Nanobody variants against inorganic pyrophosphatase

The target is inorganic pyrophosphatase from Xanthomonas axonopodis pv. citri.

Target sequence: MGLELVTSGKNLPEEINVVIEIPKDSEPVKYEVDKASGAIFVDRILSTPMRYPCNYGYVPNTLCGDGDPADVLVVLPLPLVPGSVVRCRPVGVLRMSDEAGSDEKILAVPIEKIFSGYAHIEDINQVSSHWMERIGHFFEHYKDLEKGKWVKLDGWGGAAEAKRILTESVERYNSDAP

Starting nanobody, numbered sequentially along the chain: DVQLVESGGGLVQAGGSLRLSCAASGFNIREWNTYWGRQAPGKGREWVSDITGGDGITYYASSVKGRFTISRDNAKNTLYLQMNNLKPEDTALYYCVKINRRRAGPEYVWGQGTQVTVSS

Co-folded model of the target and the binder:
């Protein structure tokens, strides 16, 4: 499989490797890669019929303040297969919290070589409001029918904030800080 | 051994203030997300406020925004919650939480909590 050999990327924080877990517009199944085995596990079936509006995954070899790798939403008009690795540029961050505390999502686009249609996007103000509104709506509501679960959105941050989060997450991962 | 020990609770009249403390050991609060939760009698647990590791970005529940302030003292490895303009509905057991992971069976470390009682 080789997923354990995938690094965070060669030019962080400007370019990141994203391991895809959940394809854009897929059935409401929350897939997660199990780091120990490399297998893609079903975390749960979502209670709502909502579908992820973006390809969703993580950056390997990162460790955010909640103990998990950095989560990434990859904006692309096509779904990517789970387990694929896509090289991306971070362009923003969705600030949100849920019943377990803060839970930020990096927003990224593929590098120009993979998809030239978003080459012009460098920061959050160049991402269409259609994407941002759909993403916000999904996260605010996708857990509505799950007892005890909720999401509160706190707005969008730009590429600079996203890159700081990614840089800190690599530093945390490398330091093994307790 | 990650441990969290809350203090500073008590009885206070409506409109009053309290400052809660959470002494952390076994990890650096500078590097990890920590938050305050509360549980009122007969109700489920409610998230109140958190502060992110690294940059220390703060978030608040709408019910406390503008009245409560989360902060930390990295040198003392201690998390704080300043509670102003307290209301009877703020009466609850307040506890601090460190999240070890959210994925693959979420794991949290909880303090025992400190009781806050707001009389009208």
């Amino acid at each position: 499989m080789g997923l354990e050999l995938v690094t965070s990327g060669k030019n962080l924080p400007e370019e990141i490797n994203v391991v895809i877990e959940i394809p854009k517009d897929s059935e409401p199944v929350k897939y997660e890669v199990d780091k120990a085995s490399g297998a893609i596990f079903v975390d749960r079936i979502l209670s709502t019929p909502m579908r992820y509006p973006c390809n969703y995954g993580y950056v390997p070899n990162t460790l955010c303040g909640d103990g998990d790798p950095a989560d990434v939403l990859v904006v692309l008009p096509l779904p990517l297969v789970p387990g694929s690795v896509v090289r991306c540029r971070p362009v923003g961050v969705l600030r949100m919290s849920d019943e377990a505390g803060s839970d930020e999502k990096i927003l990224a686009v593929p590098i120009e070589k993979i998809f030239s249609g978003y080459a012009h996007i460098e920061d959050i103000n160049q991402v269409s409001s259609h994407w941002m509104e759909r993403i916000g709506h999904f996260f605010e509501h996708y857990k509505d029918l799950e007892k005890g679960k909720w999401v509160k959105l706190d707005g969008w941050g730009g590429a600079a904030e996203a890159k700081r989060i990614l840089t800190e997450s690599v530093e945390r991962y490398n330091s093994d800080a307790p | 051994d990650v441990q969290l020990v809350e203090s500073g609770g008590g009885l206070v009249q409506a409109g009053g203030s309290l400052r809660l403390s959470c002494a952390a050991s076994g990890f650096n609060i500078r590097e990890w997300n920590t938050y305050w939760g509360r549980q009122a009698p007969g109700k489920g647990r409610e998230w109140v406020s958190d502060i992110t590791g690294g940059d220390g970005i703060t978030y608040y529940a709408s019910s406390v925004k503008g009245r409560f302030t989360i902060s930390r003292d990295n040198a003392k490895n201690t998390l704080y919650l300043q509670m102003n303009n307290l209301k009877p509905e703020d009466t609850a057991l307040y506890y601090c939480v460190k999240i070890n992971r959210r994925r693959a069976g979420p794991e949290y470390v909880w303090g025992q909590g400190t009781q806050v009682t707001v009389s009208s």

All structures and outcomes here are computed predictions, and none is measured.

Variant 1. Replacing N with D at position 33 (CDR1) and N with L at position 100 (CDR3) is predicted to be neutral. Binder D33 keeps the backbone hydrogen bond to target G65 and trades a hydrogen bond to target S102 for one to the backbone of target D66. Position 100 only grazes target D66 and G67 with either side chain. The starting sequence remains the working design.

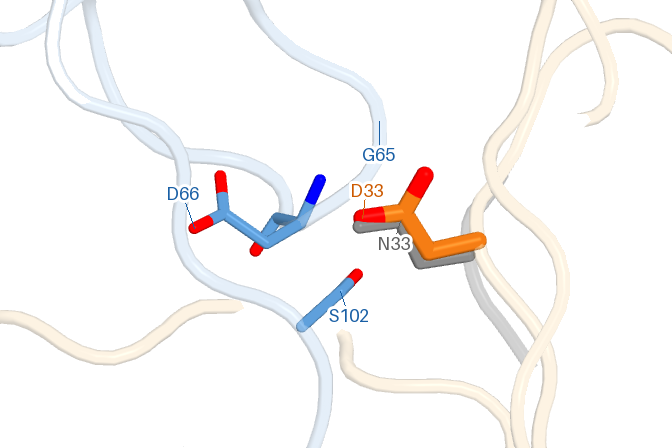
N to D at position 33, with the old side chain in gray, the new one in orange and target G65, D66 and S102 in blue. These views use one predicted model apiece and draw its polar contacts as dashes; the text counts only contacts that most of the models share.

Variant 2. With I to R at position 99 (CDR3), the nanobody is a far poorer predicted binder. Binder I99 rests against target D66, whereas the variant cannot be placed reliably on the target. Arginine might seem suited to an acidic neighbor, and the contacts do not explain the loss. The replacement is dropped.

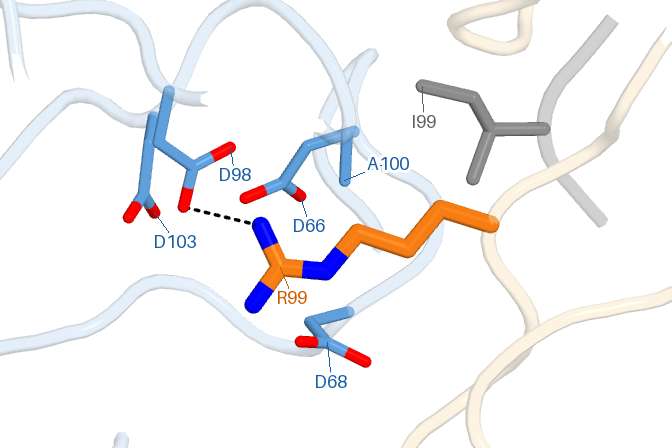
I to R at position 99, with target D66, D68, D98, A100 and D103.

Variant 3. The combination of E to R at position 31 (CDR1) and A to E at position 104 (CDR3) is predicted to be deleterious. In the working design, binder E31 forms a salt bridge with target R172, and binder A104 lightly touches target E32. Each replacement could bring like charges together, but the variant has no dependable pose in which to check this. Neither is retained.

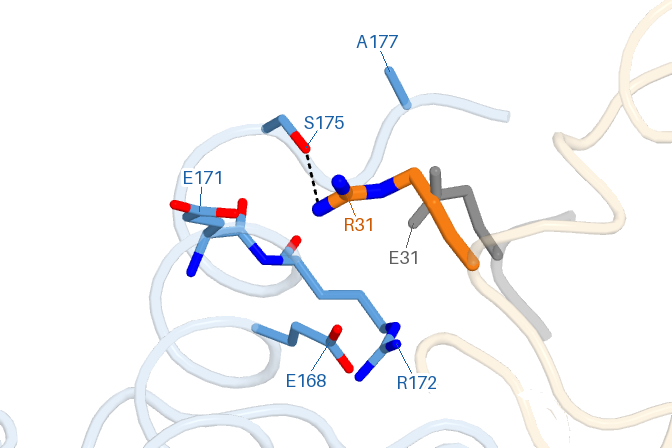
E to R at position 31, with target E168, E171, R172 and S175.

Variant 4. E to R at position 31, paired with N to L at position 100, gives a better predicted binder. Binder R31 keeps the backbone hydrogen bond to target R172, while its salt bridge is now with target D176, against which binder W32 also packs. Binder L100 stays peripheral, so the new charge pair is the likelier cause, although it is not tested alone. The result also casts suspicion on the glutamate at position 104 in variant 3. Both replacements enter the working design.

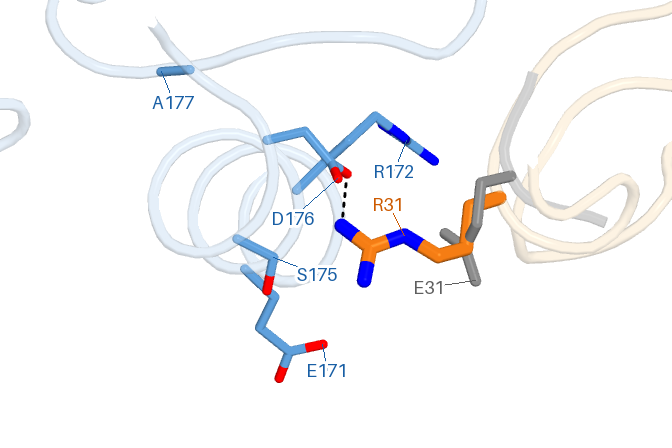
E to R at position 31, with target R172, S175 and D176.

Variant 5. The predicted effect of I to R at position 99 together with A to D at position 104 is positive. Binder R99 still lies against target D66 and adds a salt bridge to target D68, while binder R102 gives up its bridge to target D66. Binder D104 makes no lasting target contact. Since R99 alone fares badly in variant 2, its value appears to depend on context: D104 may offset charge in an arginine-rich loop, or the replacements from variant 4 may help. Both new residues are carried forward.

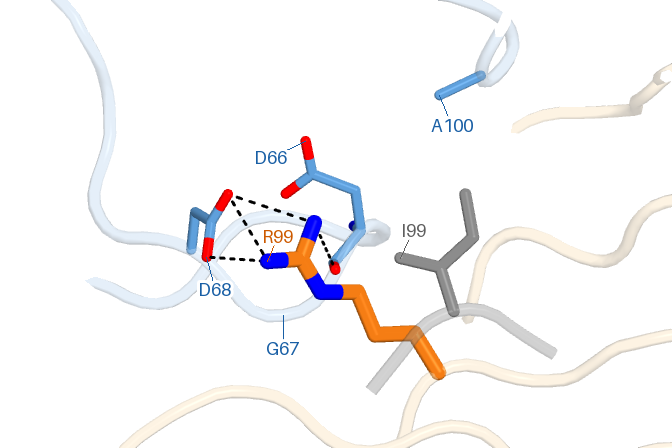
I to R at position 99, with target D66, G67, D68 and A100.

Variant 6. D to E at position 55 (CDR2) probably makes a poorer predicted binder. The longer acid preserves the salt bridge to target R164 and adds packing there, but binder Y59 loses its packing against target R95. These mixed changes offer no clear explanation, and the working design keeps D55.

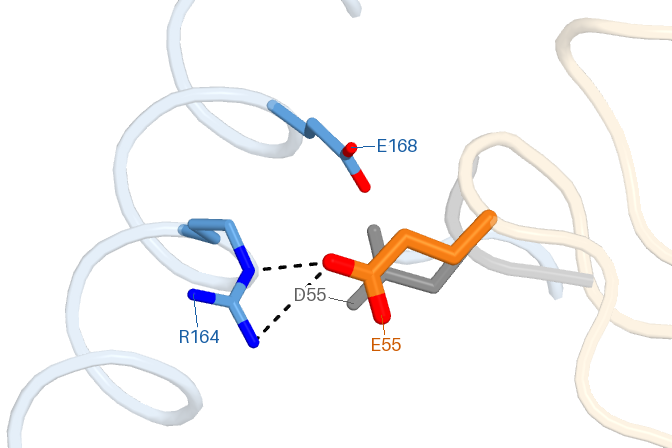
D to E at position 55, with target R164 and E168.

Variant 7. R to Q at position 31 leaves predicted binding about the same. The hydrogen bond to target S175 disappears, but the backbone bond to target R172 persists, and binder R101 forms a salt bridge with target D176 that may compensate. The working design keeps R31.

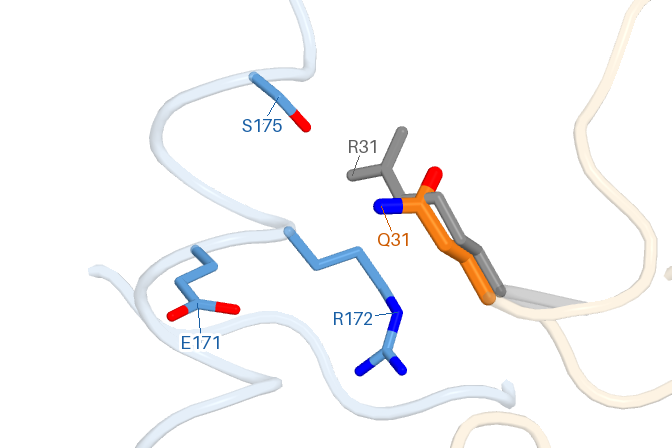
R to Q at position 31, with target E171, R172 and S175.

Variant 8. Together, N to T at position 33 and D to E at position 55 are predicted to be neutral. Binder T33 holds the backbone bond to target G65 but no longer packs against target D66. Binder E55 again pairs with target R164, while sitting near the like-charged target E168. The main polar contacts of both positions survive, which may explain the small effect. Neither replacement is adopted.

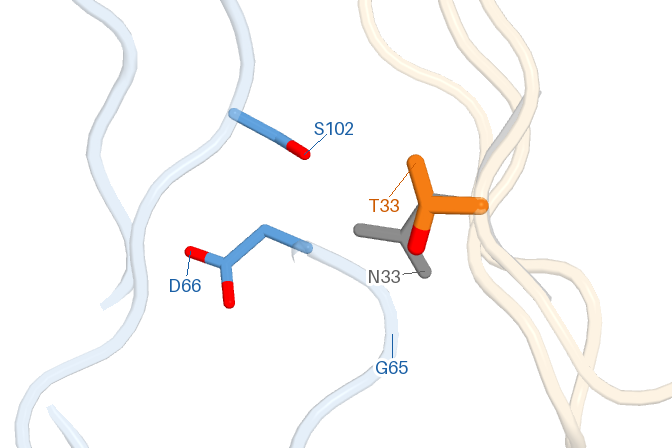
N to T at position 33, with target G65, D66 and S102.

Variant 9. With R to L at position 31 and G to S at position 54 (CDR2), the nanobody is predicted to bind much more weakly. Binder L31 retains the backbone bond to target R172, and S54 only brushes target E168 and R172. The pose shifts, however, and binder W32, W47 and D50 lose their packing against target G65, S97 and S102, respectively. Because position 31 accepts varied side chains, the loss of glycine, with its small size and backbone freedom, is the more plausible cause. Both replacements are discarded.

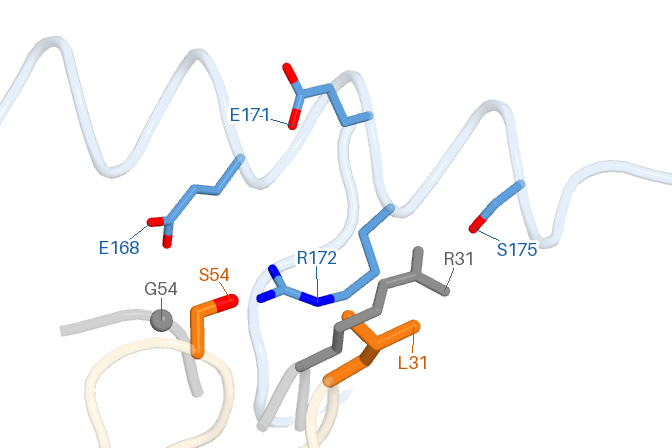
R to L at position 31 and G to S at position 54, with target E168, E171, R172 and S175.

Variant 10. Y to K at position 59 (CDR2) with R to L at position 99 yields a comparable predicted binder. Binder Y59 lies across target R95, S102 and D154 and hydrogen-bonds to target E104. Lysine instead forms a salt bridge with target D154 and hydrogen bonds to target S102 and the M96 backbone. Binder L99 cannot keep the bridge to target D68, so gains and losses may cancel. The working design is unchanged.

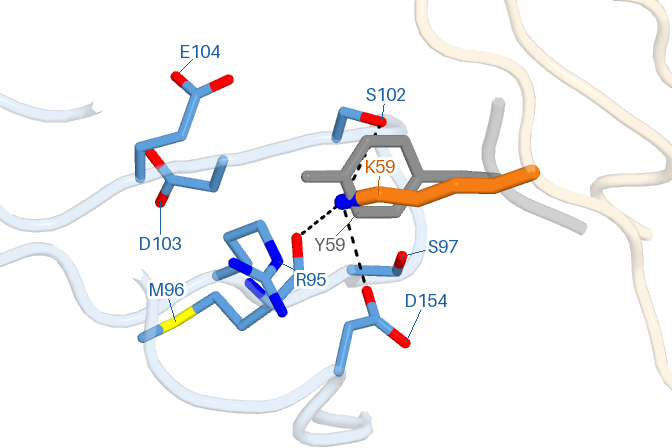
Y to K at position 59, with target R95, M96, S102, E104 and D154.

Variant 11. N to S at position 28 and N to T at position 33, both in CDR1, have little predicted effect. Position 28 has no stable target contact before or after. Binder T33 again keeps the bond to target G65, consistent with an interaction that relies on the main chain. Neither replacement is kept.

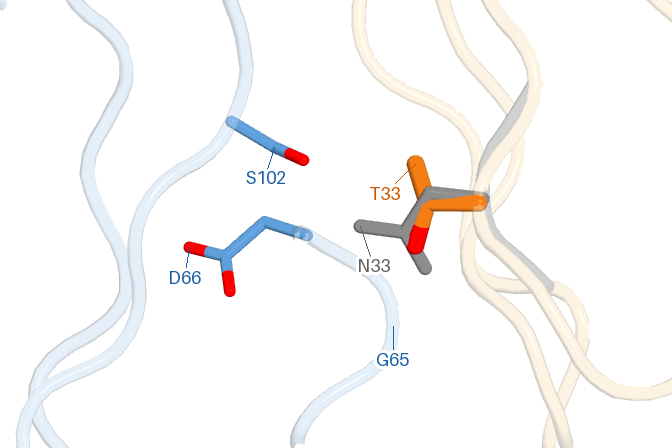
N to T at position 33, with target G65, D66 and S102.

Variant 12. For Y to I at position 59 with R to W at position 101 (CDR3), the predicted effect is strongly negative. No reliable pose emerges. Isoleucine cannot make the side-chain hydrogen bonds that tyrosine and lysine make at position 59, and tryptophan places a bulky ring where binder R101 only skims target L63. Either could be responsible, and both are dropped.

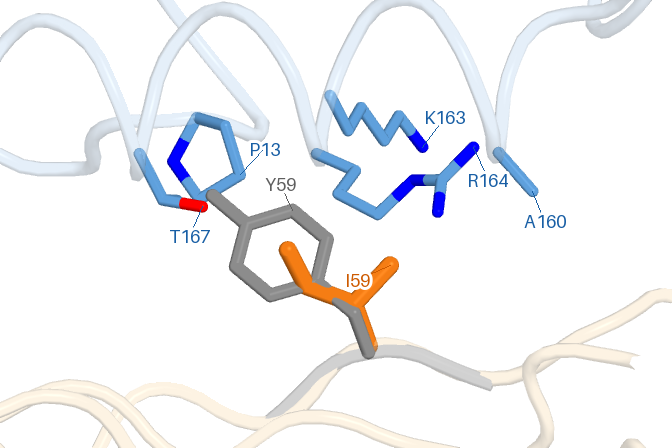
Y to I at position 59, with the old binder superimposed on the new pose and target P13, A160, K163, R164 and T167 shown.

Variant 13. A nanobody carrying R to I at position 31 and D to E at position 55 is predicted to bind about as tightly as the working design. Binder I31 keeps the backbone bond to target R172 and packs against that residue, while E55 maintains the bridge to target R164. The added packing may balance the contacts that binder Y59 loses with target R95 and E104. The working design stays as it is.

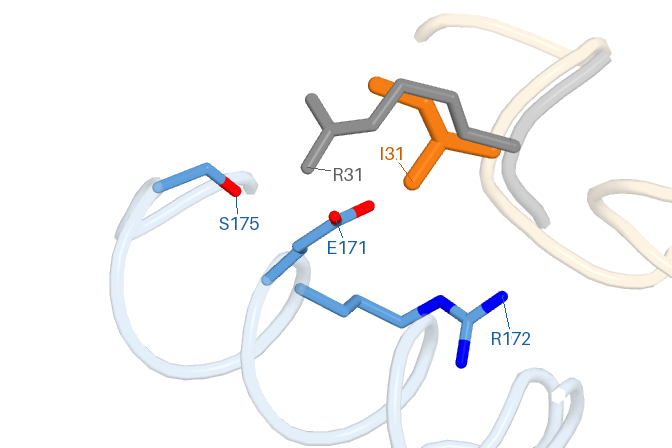
R to I at position 31, with target E171, R172 and S175.

Variant 14. I to R at position 57 (CDR2) is predicted to be beneficial. Isoleucine makes no persistent target contact, whereas arginine packs against target E104 and I165 and forms salt bridges with target E104 and E168. Its reach and broad charged tip appear to suit the gap between these acids, and it may also ease repulsion between binder D55 and target E168. R57 joins the working design.

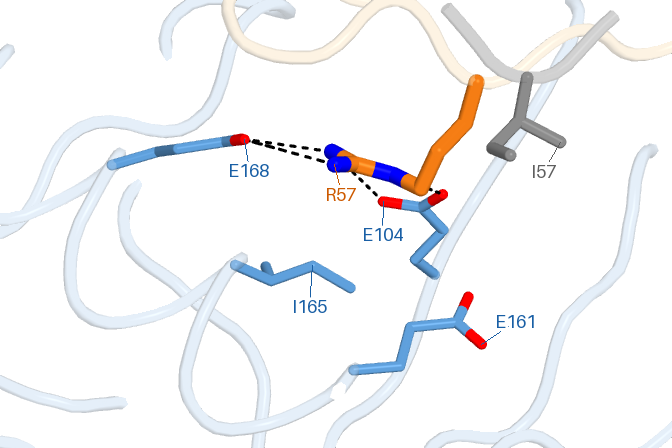
I to R at position 57, with target E104, E161, I165 and E168.

Variant 15. R to K at both positions 31 and 57 produces a poorer predicted binder. Binder K31 preserves the backbone bond to target R172 and the bridge to target D176. Binder K57 turns to target R95 and E161, losing both bridges to target E104 and E168, and binder D55 loses its bridge to target R164. The disruption centers on position 57, suggesting that positive charge alone is insufficient there. Both arginines stay.

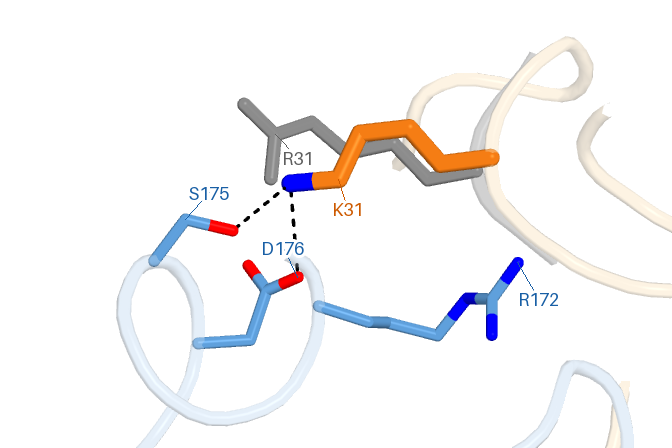
R to K at position 31, with target R172, S175 and D176.

The best design overall is variant 14, a far better predicted binder than the start, with a confidently modelled interface. It carries E to R at position 31, I to R at positions 57 and 99, N to L at position 100 and A to D at position 104.

Final sequence: DVQLVESGGGLVQAGGSLRLSCAASGFNIRRWNTYWGRQAPGKGREWVSDITGGDGRTYYASSVKGRFTISRDNAKNTLYLQMNNLKPEDTALYYCVKRLRRRDGPEYVWGQGTQVTVSS

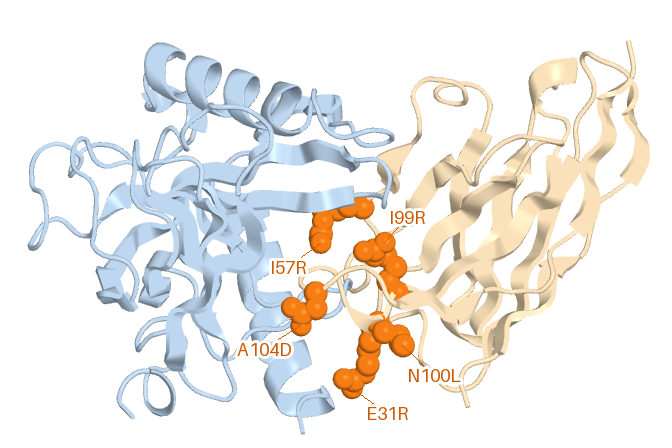
The final complex, with the target in pale blue, the binder in pale orange and the side chains that differ from the start as orange spheres.

On this largely acidic site, the predictions favor well-placed arginines. The clearest case is binder R57, which spans target E104 and E168. Binder R102 pairs with target D98 and D103, and binder R103 with target E21 and D71, while binder W32 and W47 supply aromatic packing and D50 hydrogen-bonds to target S102. These five positions are never varied, so their importance is inferred from contacts.

Binder positions 31 and 33 attach through the backbone and tolerate several side chains, with a basic residue at 31 able to reach target D176. The predictions also favor a hydrogen-bonding tyrosine or lysine at position 59 and, tentatively, aspartate over glutamate at position 55, facing target R164. They disfavor R99 in the starting background, but favor it alongside R31, L100 and D104. Binder S54, K57, I59, W101 and E104 all occur in poorer predicted binders and are best avoided, although each is tested only alongside another replacement.